# A minibinder against the molybdopterin synthase sulfur carrier subunit

The target was the molybdopterin synthase sulfur carrier subunit from Planctomycetota.

Target sequence: MKVRVLFFASVADAAGTRSLDAELGNRATVADLRRKLEKDRPRLAGRLGKCAAAVNTVVVSPARALADGDEVAFLPPVSGGAE

Starting binder: SRDEARRLVELFANLVYEALNEKYGSSRNSRGFRAAAAQGLSKLEQLVREGASLEKIRDAADRFIEKILQ

Co-folded model of the target and the binder:
Amino acid sequence: MKVRVLFFASVADAAGTRSLDAELGNRATVADLRRKLEKDRPRLAGRLGKCAAAVNTVVVSPARALADGDEVAFLPPVSGGAE
Amino acid sequence: SRDEARRLVELFANLVYEALNEKYGSSRNSRGFRAAAAQGLSKLEQLVREGASLEKIRDAADRFIEKILQ
Repeated sequence: MKVRVLFFASVADAAGTRSLDAELGNRATVADLRRKLEKDRPRLAGRLGKCAAAVNTVVVSPARALADGDEVAFLPPVSGGAE
Repeated sequence: SRDEARRLVELFANLVYEALNEKYGSSRNSRGFRAAAAQGLSKLEQLVREGASLEKIRDAADRFIEKILQ
């Protein structure tokens, strides 16, 4: 399946782009996408696990299953007291 | 496109909603966060209404994230 990925703020800087398309196996989750992106783009390593993730504008957990044509956004974490 | 721009505004409205419900429900900074978030969302909505480019809307969204949600 193919999904559209959006990156914002410092995450986009690390990714080197504001968006890209990603090819995934069937039944892949947000967590699977995260692992693929971190493997493909070493500057993202260790960053996407800390990000908020949204699928089609809805904030979701990493366990969310993806479907063909989904739009997945990664954003820096919402203020939570980390440093 | 216009659909992409509208989705960005929806994304950020949902993000603010999650932050208010999870972090600032009864917190000490809820009123200030709400005012700043409303201002930021209003600016994004205005840019969409004016037909601003997706690039400009993305830039505004990044500034919003850097000041309010991070």

Every structure and binding outcome described here came from computation, with no experimental measurement behind it.

## Helices 1 and 3 around target Phe8 and Thr57

Round 1 changed the binder's lysine 23 to serine, arginine 58 to glutamate and isoleucine 65 to leucine. This was predicted to be strongly deleterious against the reference, meaning the best design so far, here the starting binder. On helix 3, Arg58 had hydrogen bonded to the backbone of target Phe7 and Arg18, and Ile65 had rested against target Phe8, Ala9 and Pro76. Lys23, on helix 1, had only grazed the target. The variant could not be placed reliably, leaving the cause unresolved.

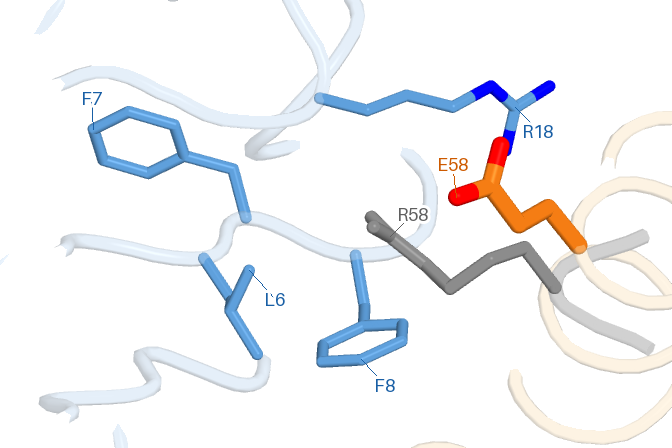
Arginine 58 to glutamate near target Phe7, Phe8 and Arg18, with the old side chain gray, the new one orange and target residues blue. Here and below, any dashes link polar atoms that lie close in one sampled model; the text counts only contacts that most of the models share.

In round 2, lysine 23 to arginine with isoleucine 65 to alanine was predicted to be strongly deleterious, and no dependable complex emerged. The first change conserved a peripheral charge, so the loss of Ile65's hydrophobic bulk was the likelier cause.

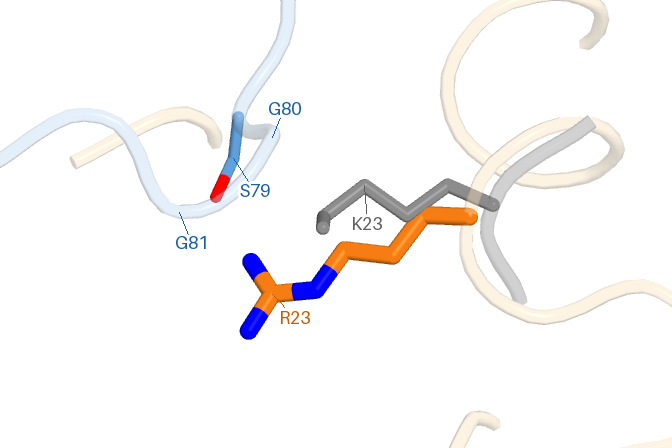
Lysine 23 to arginine near target Ser79, Gly80 and Gly81, with the variant overlaid on the earlier pose.

Glutamate 10 to arginine, alone in round 3, was predicted to be neutral and was not kept. This helix 1 position still leaned on target Thr57 but lost its hydrogen bond there, suggesting that the bond mattered little.

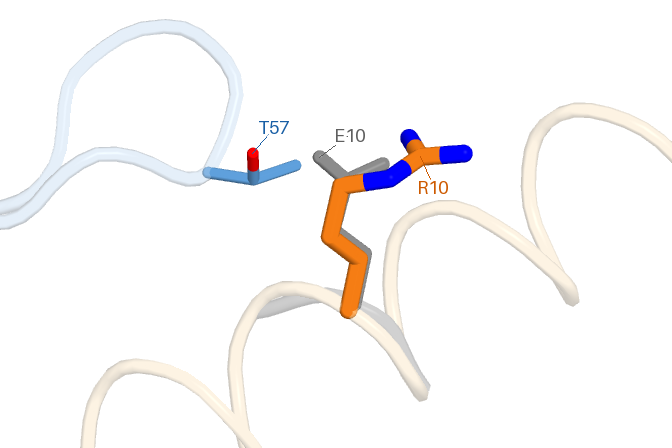
Glutamate 10 to arginine beside target Thr57.

Round 4 combined leucine 11 to asparagine, lysine 23 to asparagine and arginine 58 to leucine, and was predicted to be severely deleterious. Leu11 on helix 1 had lain against target Phe8 and Thr57. A polar amide may have suited that aromatic neighbour poorly, and leucine could not supply Arg58's hydrogen bonds, but there was no trustworthy structure to check either idea.

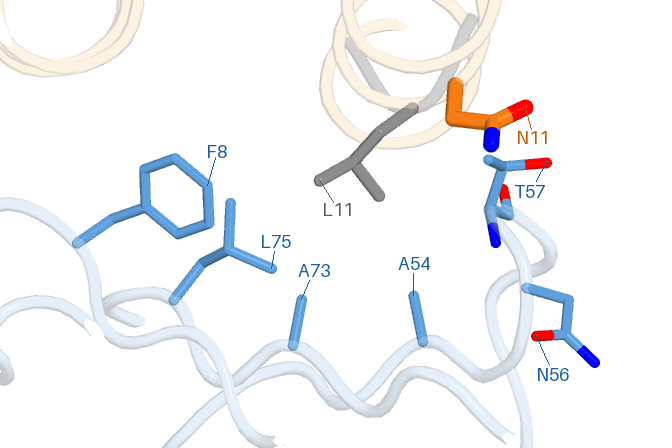
Leucine 11 to asparagine near target Phe8, Thr57 and Leu75, with the variant overlaid on the earlier pose.

For round 5, isoleucine 65 to tyrosine plus glutamine 70 to threonine was predicted to be strongly deleterious. Both Ile65 and the binder's terminal Gln70 had touched target Pro76. Altering them together left the binding mode uncertain, and neither could be blamed individually. The starting binder remained the reference.

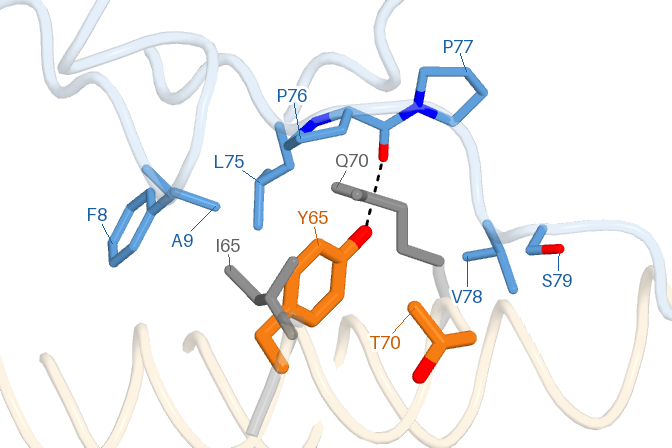
Isoleucine 65 to tyrosine and glutamine 70 to threonine near target Phe8, Ala9 and Leu75 through Ser79.

## The target's Pro76 to Gly81 loop and its surroundings

Round 6 changed glutamate 55 to aspartate and isoleucine 68 to leucine, both on helix 3. The pair was predicted to be beneficial and became the reference. Position 55 only brushed target Arg18 before and after. Leu68, however, reached target Val78, whereas Ile68 had made no stable contact, and binder Leu69 gained packing against target Pro76. Better hydrophobic coverage of this loop plausibly explained the gain, although neither change was tested alone.

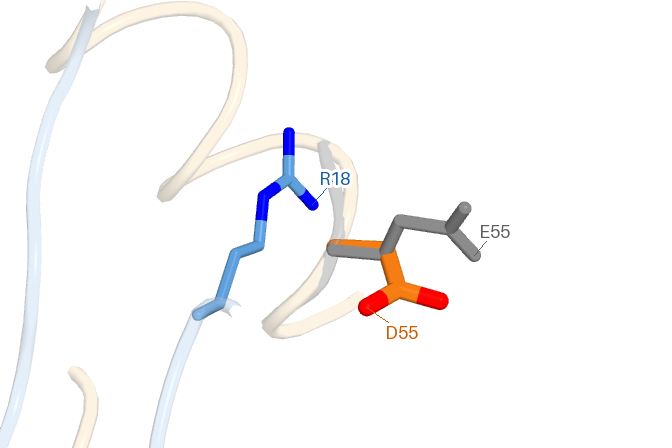
Glutamate 55 to aspartate beside target Arg18.

Glutamate 10 to arginine returned in round 7 with leucine 15 to histidine, a combination predicted to be deleterious and therefore dropped. On helix 1, His15 kept leucine's contact with target Val78, added target Leu75 and hydrogen bonded to the backbone of target Pro76. Meanwhile, Arg10 lacked the hydrogen bond to target Thr57, and binder Ala61 lost contact with target Phe8. Since Arg10 had been neutral earlier, burying the polar histidine may have cost more than its new bond repaid.

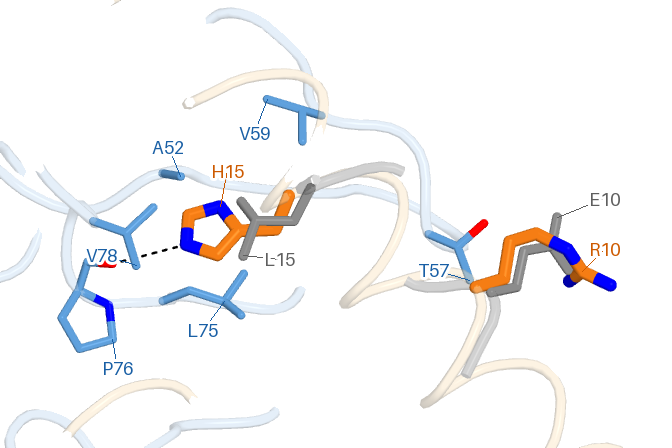
Leucine 15 to histidine and glutamate 10 to arginine near target Thr57, Leu75, Pro76 and Val78.

Round 8 made one change, leucine 69 to asparagine, which was predicted to be beneficial and was carried forward. At the end of helix 3, packing against target Pro76 and Val78 gave way to a hydrogen bond with the backbone of target Pro77. Binder Lys23 also settled against target Ser79. Loops often leave backbone groups unpaired, which may be why a small amide suited this spot.

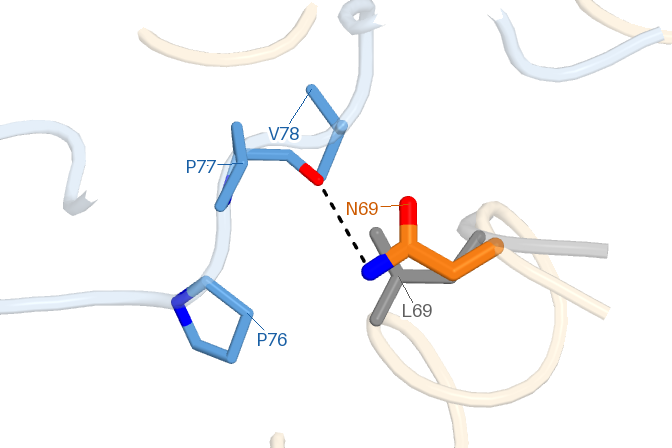
Leucine 69 to asparagine beside target Pro76, Pro77 and Val78.

In round 9, asparagine 29 to serine with isoleucine 65 to tyrosine was predicted to be beneficial, and both entered the reference. Position 29 on helix 2 had no lasting target contact in either form. Tyr65 preserved packing against target Leu75 and Pro76 while adding hydrogen bonds to the backbone of target Pro76 and Val78. Binder Leu15 gained target Phe8, Ala52 and Ala53, although Arg7 lost target Thr57 and Glu71, and Glu10 lost its hydrogen bond.

A ring that could both pack and hydrogen bond was the likelier source of the gain. The contrast with round 5 suggested that its value depended on nearby binder residues, such as those at 68 to 70.

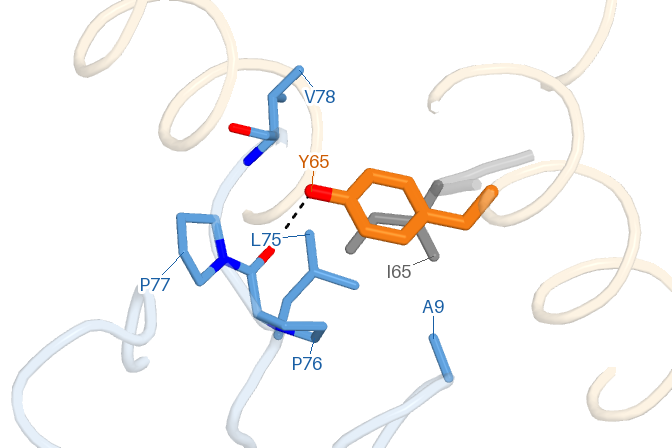
Isoleucine 65 to tyrosine near target Ala9, Leu75, Pro76 and Val78.

Leucine 20 to phenylalanine, tyrosine 65 to glutamate and leucine 68 to valine made up round 10, which was predicted to be strongly deleterious and was discarded. Leu20 on helix 1 had contacted target Val78, while Leu68 by now only skimmed target Gly81 and Ala82. No reliable pose was found. Replacing the Tyr65 ring with a charge beside hydrophobic target residues was one plausible cause.

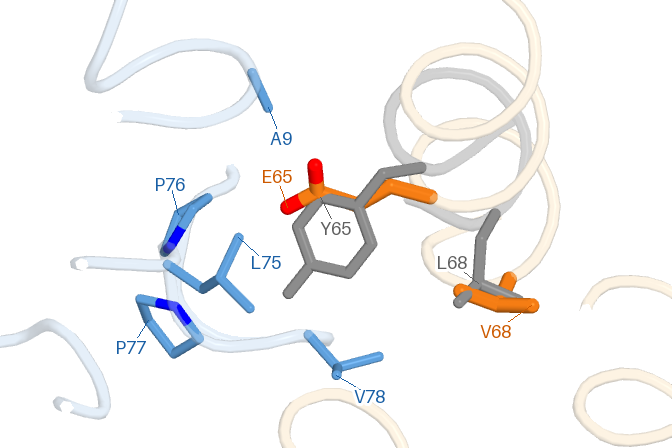
Tyrosine 65 to glutamate and leucine 68 to valine near target Leu75, Pro76 and Val78.

## Helix 1 against the target's strands

Round 11 changed phenylalanine 12 to isoleucine and was predicted to be strongly deleterious. Phe12 had pressed against target Phe8 and Leu75, whereas Ile12 scarcely reached the latter. Binder Leu15 also lost target Phe8, Ala53 and Ala73, though Ala19 gained target Val78. The shorter, branched side chain apparently could not fill the ring's space, so Phe12 stayed.

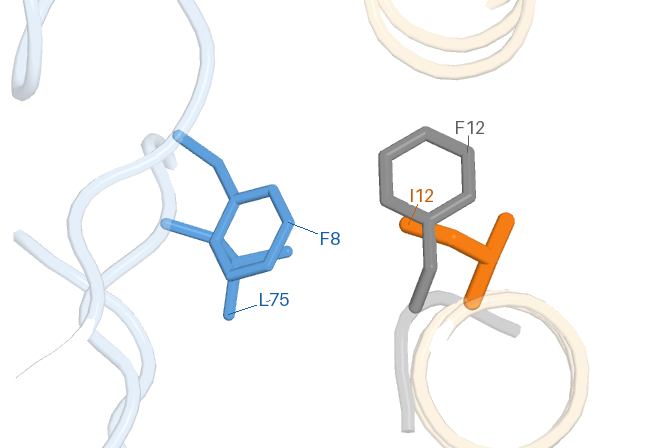
Phenylalanine 12 to isoleucine beside target Phe8 and Leu75.

In round 12, the binder's leucine 8 to phenylalanine, leucine 15 to threonine and aspartate 55 to asparagine were together predicted to be severely deleterious, and none was kept. Leu8 had touched target Phe8, and Leu15 had covered target Phe8, Ala52 to Ala54, Ala73 and Leu75; Asp55 had been marginal. The variant gave no credible complex, but crowding at position 8 or a small polar residue at 15 could have disrupted this hydrophobic patch.

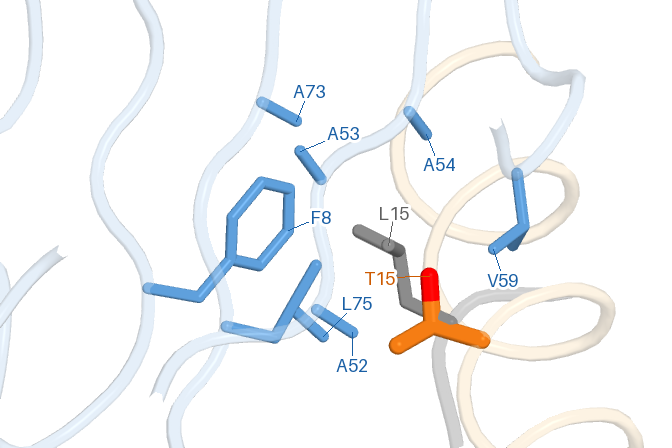
Leucine 15 to threonine near target Phe8, Ala52 to Ala54, Ala73 and Leu75.

## Helix 3 beside target Arg18

Arginine 58 to phenylalanine, alone in round 13, was predicted to be deleterious and was set aside. The ring kept packing against target Phe8 and Arg18 and removed a like-charge pairing with the latter, but gave up arginine's hydrogen bonds to the target backbone. Target Arg18 also lost its salt bridge with binder Asp62 and gained one with Asp55. The losses seemingly outweighed the relief from repulsion.

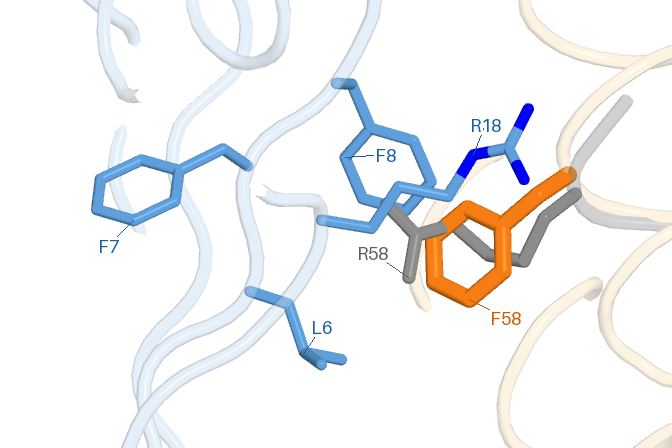
Arginine 58 to phenylalanine near target Phe7, Phe8 and Arg18.

Round 14 paired glutamate 10 to arginine with arginine 58 to phenylalanine and was predicted to be neutral, leaving the reference unchanged. Arg10 hardly touched target Thr57, but Phe58 now also reached target Leu6, and binder Arg7 regained its salt bridge with target Glu71. These additions may have offset the cost seen in round 13.

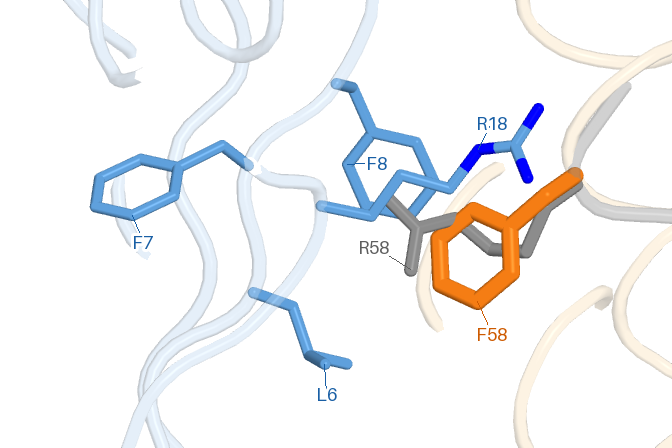
Arginine 58 to phenylalanine near target Leu6, Phe8 and Arg18.

## The helix ends near target Val78 and Ser79

Lysine 23 to proline, in round 15, was predicted to be strongly deleterious and was rejected. Lys23 had lain against target Val78 and hydrogen bonded to the backbone of target Ser79; Pro23 held neither contact. The binder shifted, and its Leu15 lost target Phe8, Ala52 and Ala53. Proline lacks the backbone amide hydrogen that helices use, so it may also have distorted helix 1.

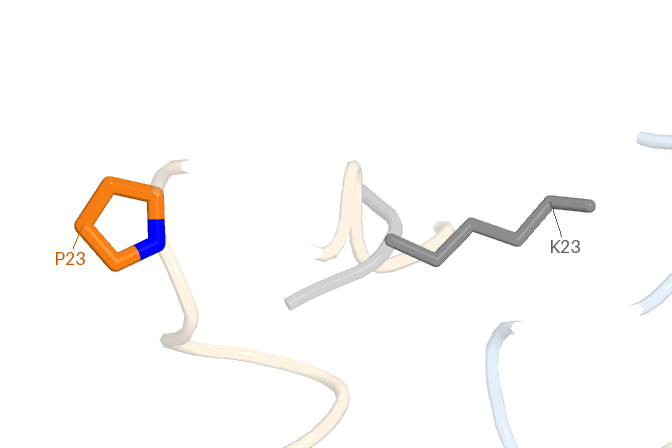
Lysine 23 to proline, with the old binder overlaid on the new pose and no target residue close enough to draw.

Round 16 changed asparagine 69 to proline, which was predicted to be deleterious. Asn69 had touched target Val78 and hydrogen bonded to the backbone of target Ser79 and Gly81, the latter through its own backbone. Pro69 merely grazed target Val78, so the missing bonds probably explained the decline. Asn69 was retained.

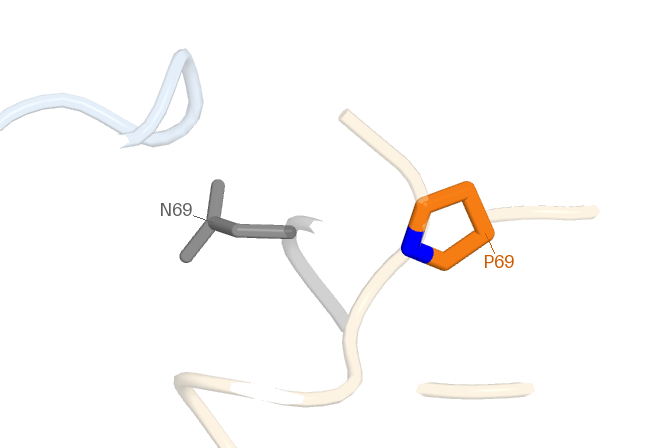
Asparagine 69 to proline, with the old binder overlaid on the new pose and no target residue within drawing range.

## Helices 1 and 3 across the target's strands

In round 17, arginine 58 to phenylalanine with tyrosine 65 to valine was predicted to be strongly deleterious, and the reference stood. Val65 touched target Ala9 and Pro76, but both positions lost their hydrogen bonds to the target backbone. The binder moved, and its Leu15 again lost target Phe8, Ala52 and Ala53. The steeper decline than with Phe58 alone pointed to the loss of tyrosine.

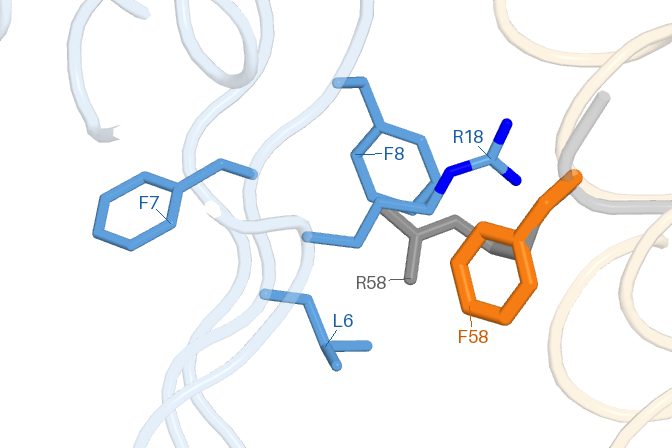
Arginine 58 to phenylalanine beside target Leu6, Phe7, Phe8 and Arg18.

Round 18 combined leucine 11 to alanine, glutamate 18 to tyrosine and arginine 58 to phenylalanine. The set was predicted to be beneficial and became the reference. On helix 1, Ala11 kept target Thr57 but gave up target Phe8 and Ala73. Binder Tyr18 lay against target Ala52 and Val59, as glutamate had, and its ring may have better matched those nonpolar residues. Phe58 contacted target Leu6, Phe8 and Arg18, while binder Arg7 and Glu10 recovered their polar links to target Glu71 and Thr57, respectively. No single change could be credited.

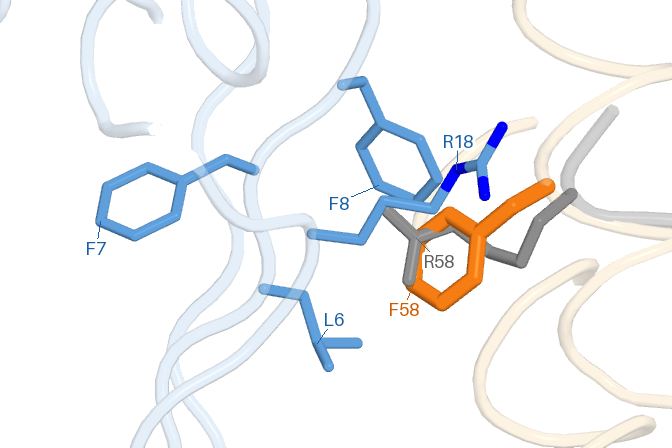
Arginine 58 to phenylalanine among target Leu6, Phe7, Phe8 and Arg18.

## The whole interface

The round 18 design was the best overall and was predicted to be far better than the start. It carried Ala11, Tyr18, Ser29, Asp55, Phe58, Tyr65, Leu68 and Asn69, and its interface was modelled with confidence.

Final binder: SRDEARRLVEAFANLVYYALNEKYGSSRSSRGFRAAAAQGLSKLEQLVREGASLDKIFDAADRFYEKLNQ

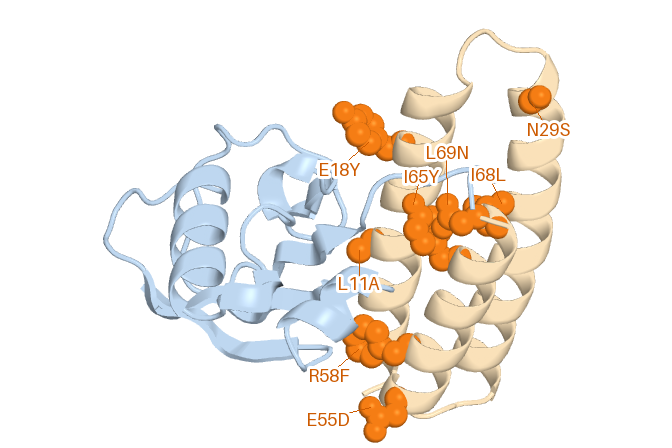
The final complex, with the target pale blue, the binder pale orange and side chains that differ from the start as orange spheres.

The predictions favored a hydrophobic helix 1 face over target Phe8, Leu75 and the neighbouring alanines, built from binder Leu8, an aromatic Phe12 and Leu15. Along the target's Pro76 to Ser79 stretch, they favored side chains that hydrogen bond to backbone: Asn69 and, in its company, Tyr65. Polar contacts framed this core, with binder Asp55 and Asp59 at target Arg18, Arg7 at target Glu71, and Asn14 and the more replaceable Glu10 at target Thr57. Phe58 was part of a gain only alongside Ala11 and Tyr18.

The predictions disfavored proline at binder positions 23 and 69 and isoleucine at 12. Less certainly, because these changes came in combinations, they also disfavored polar residues at 11 and 15 and small or acidic side chains at 65.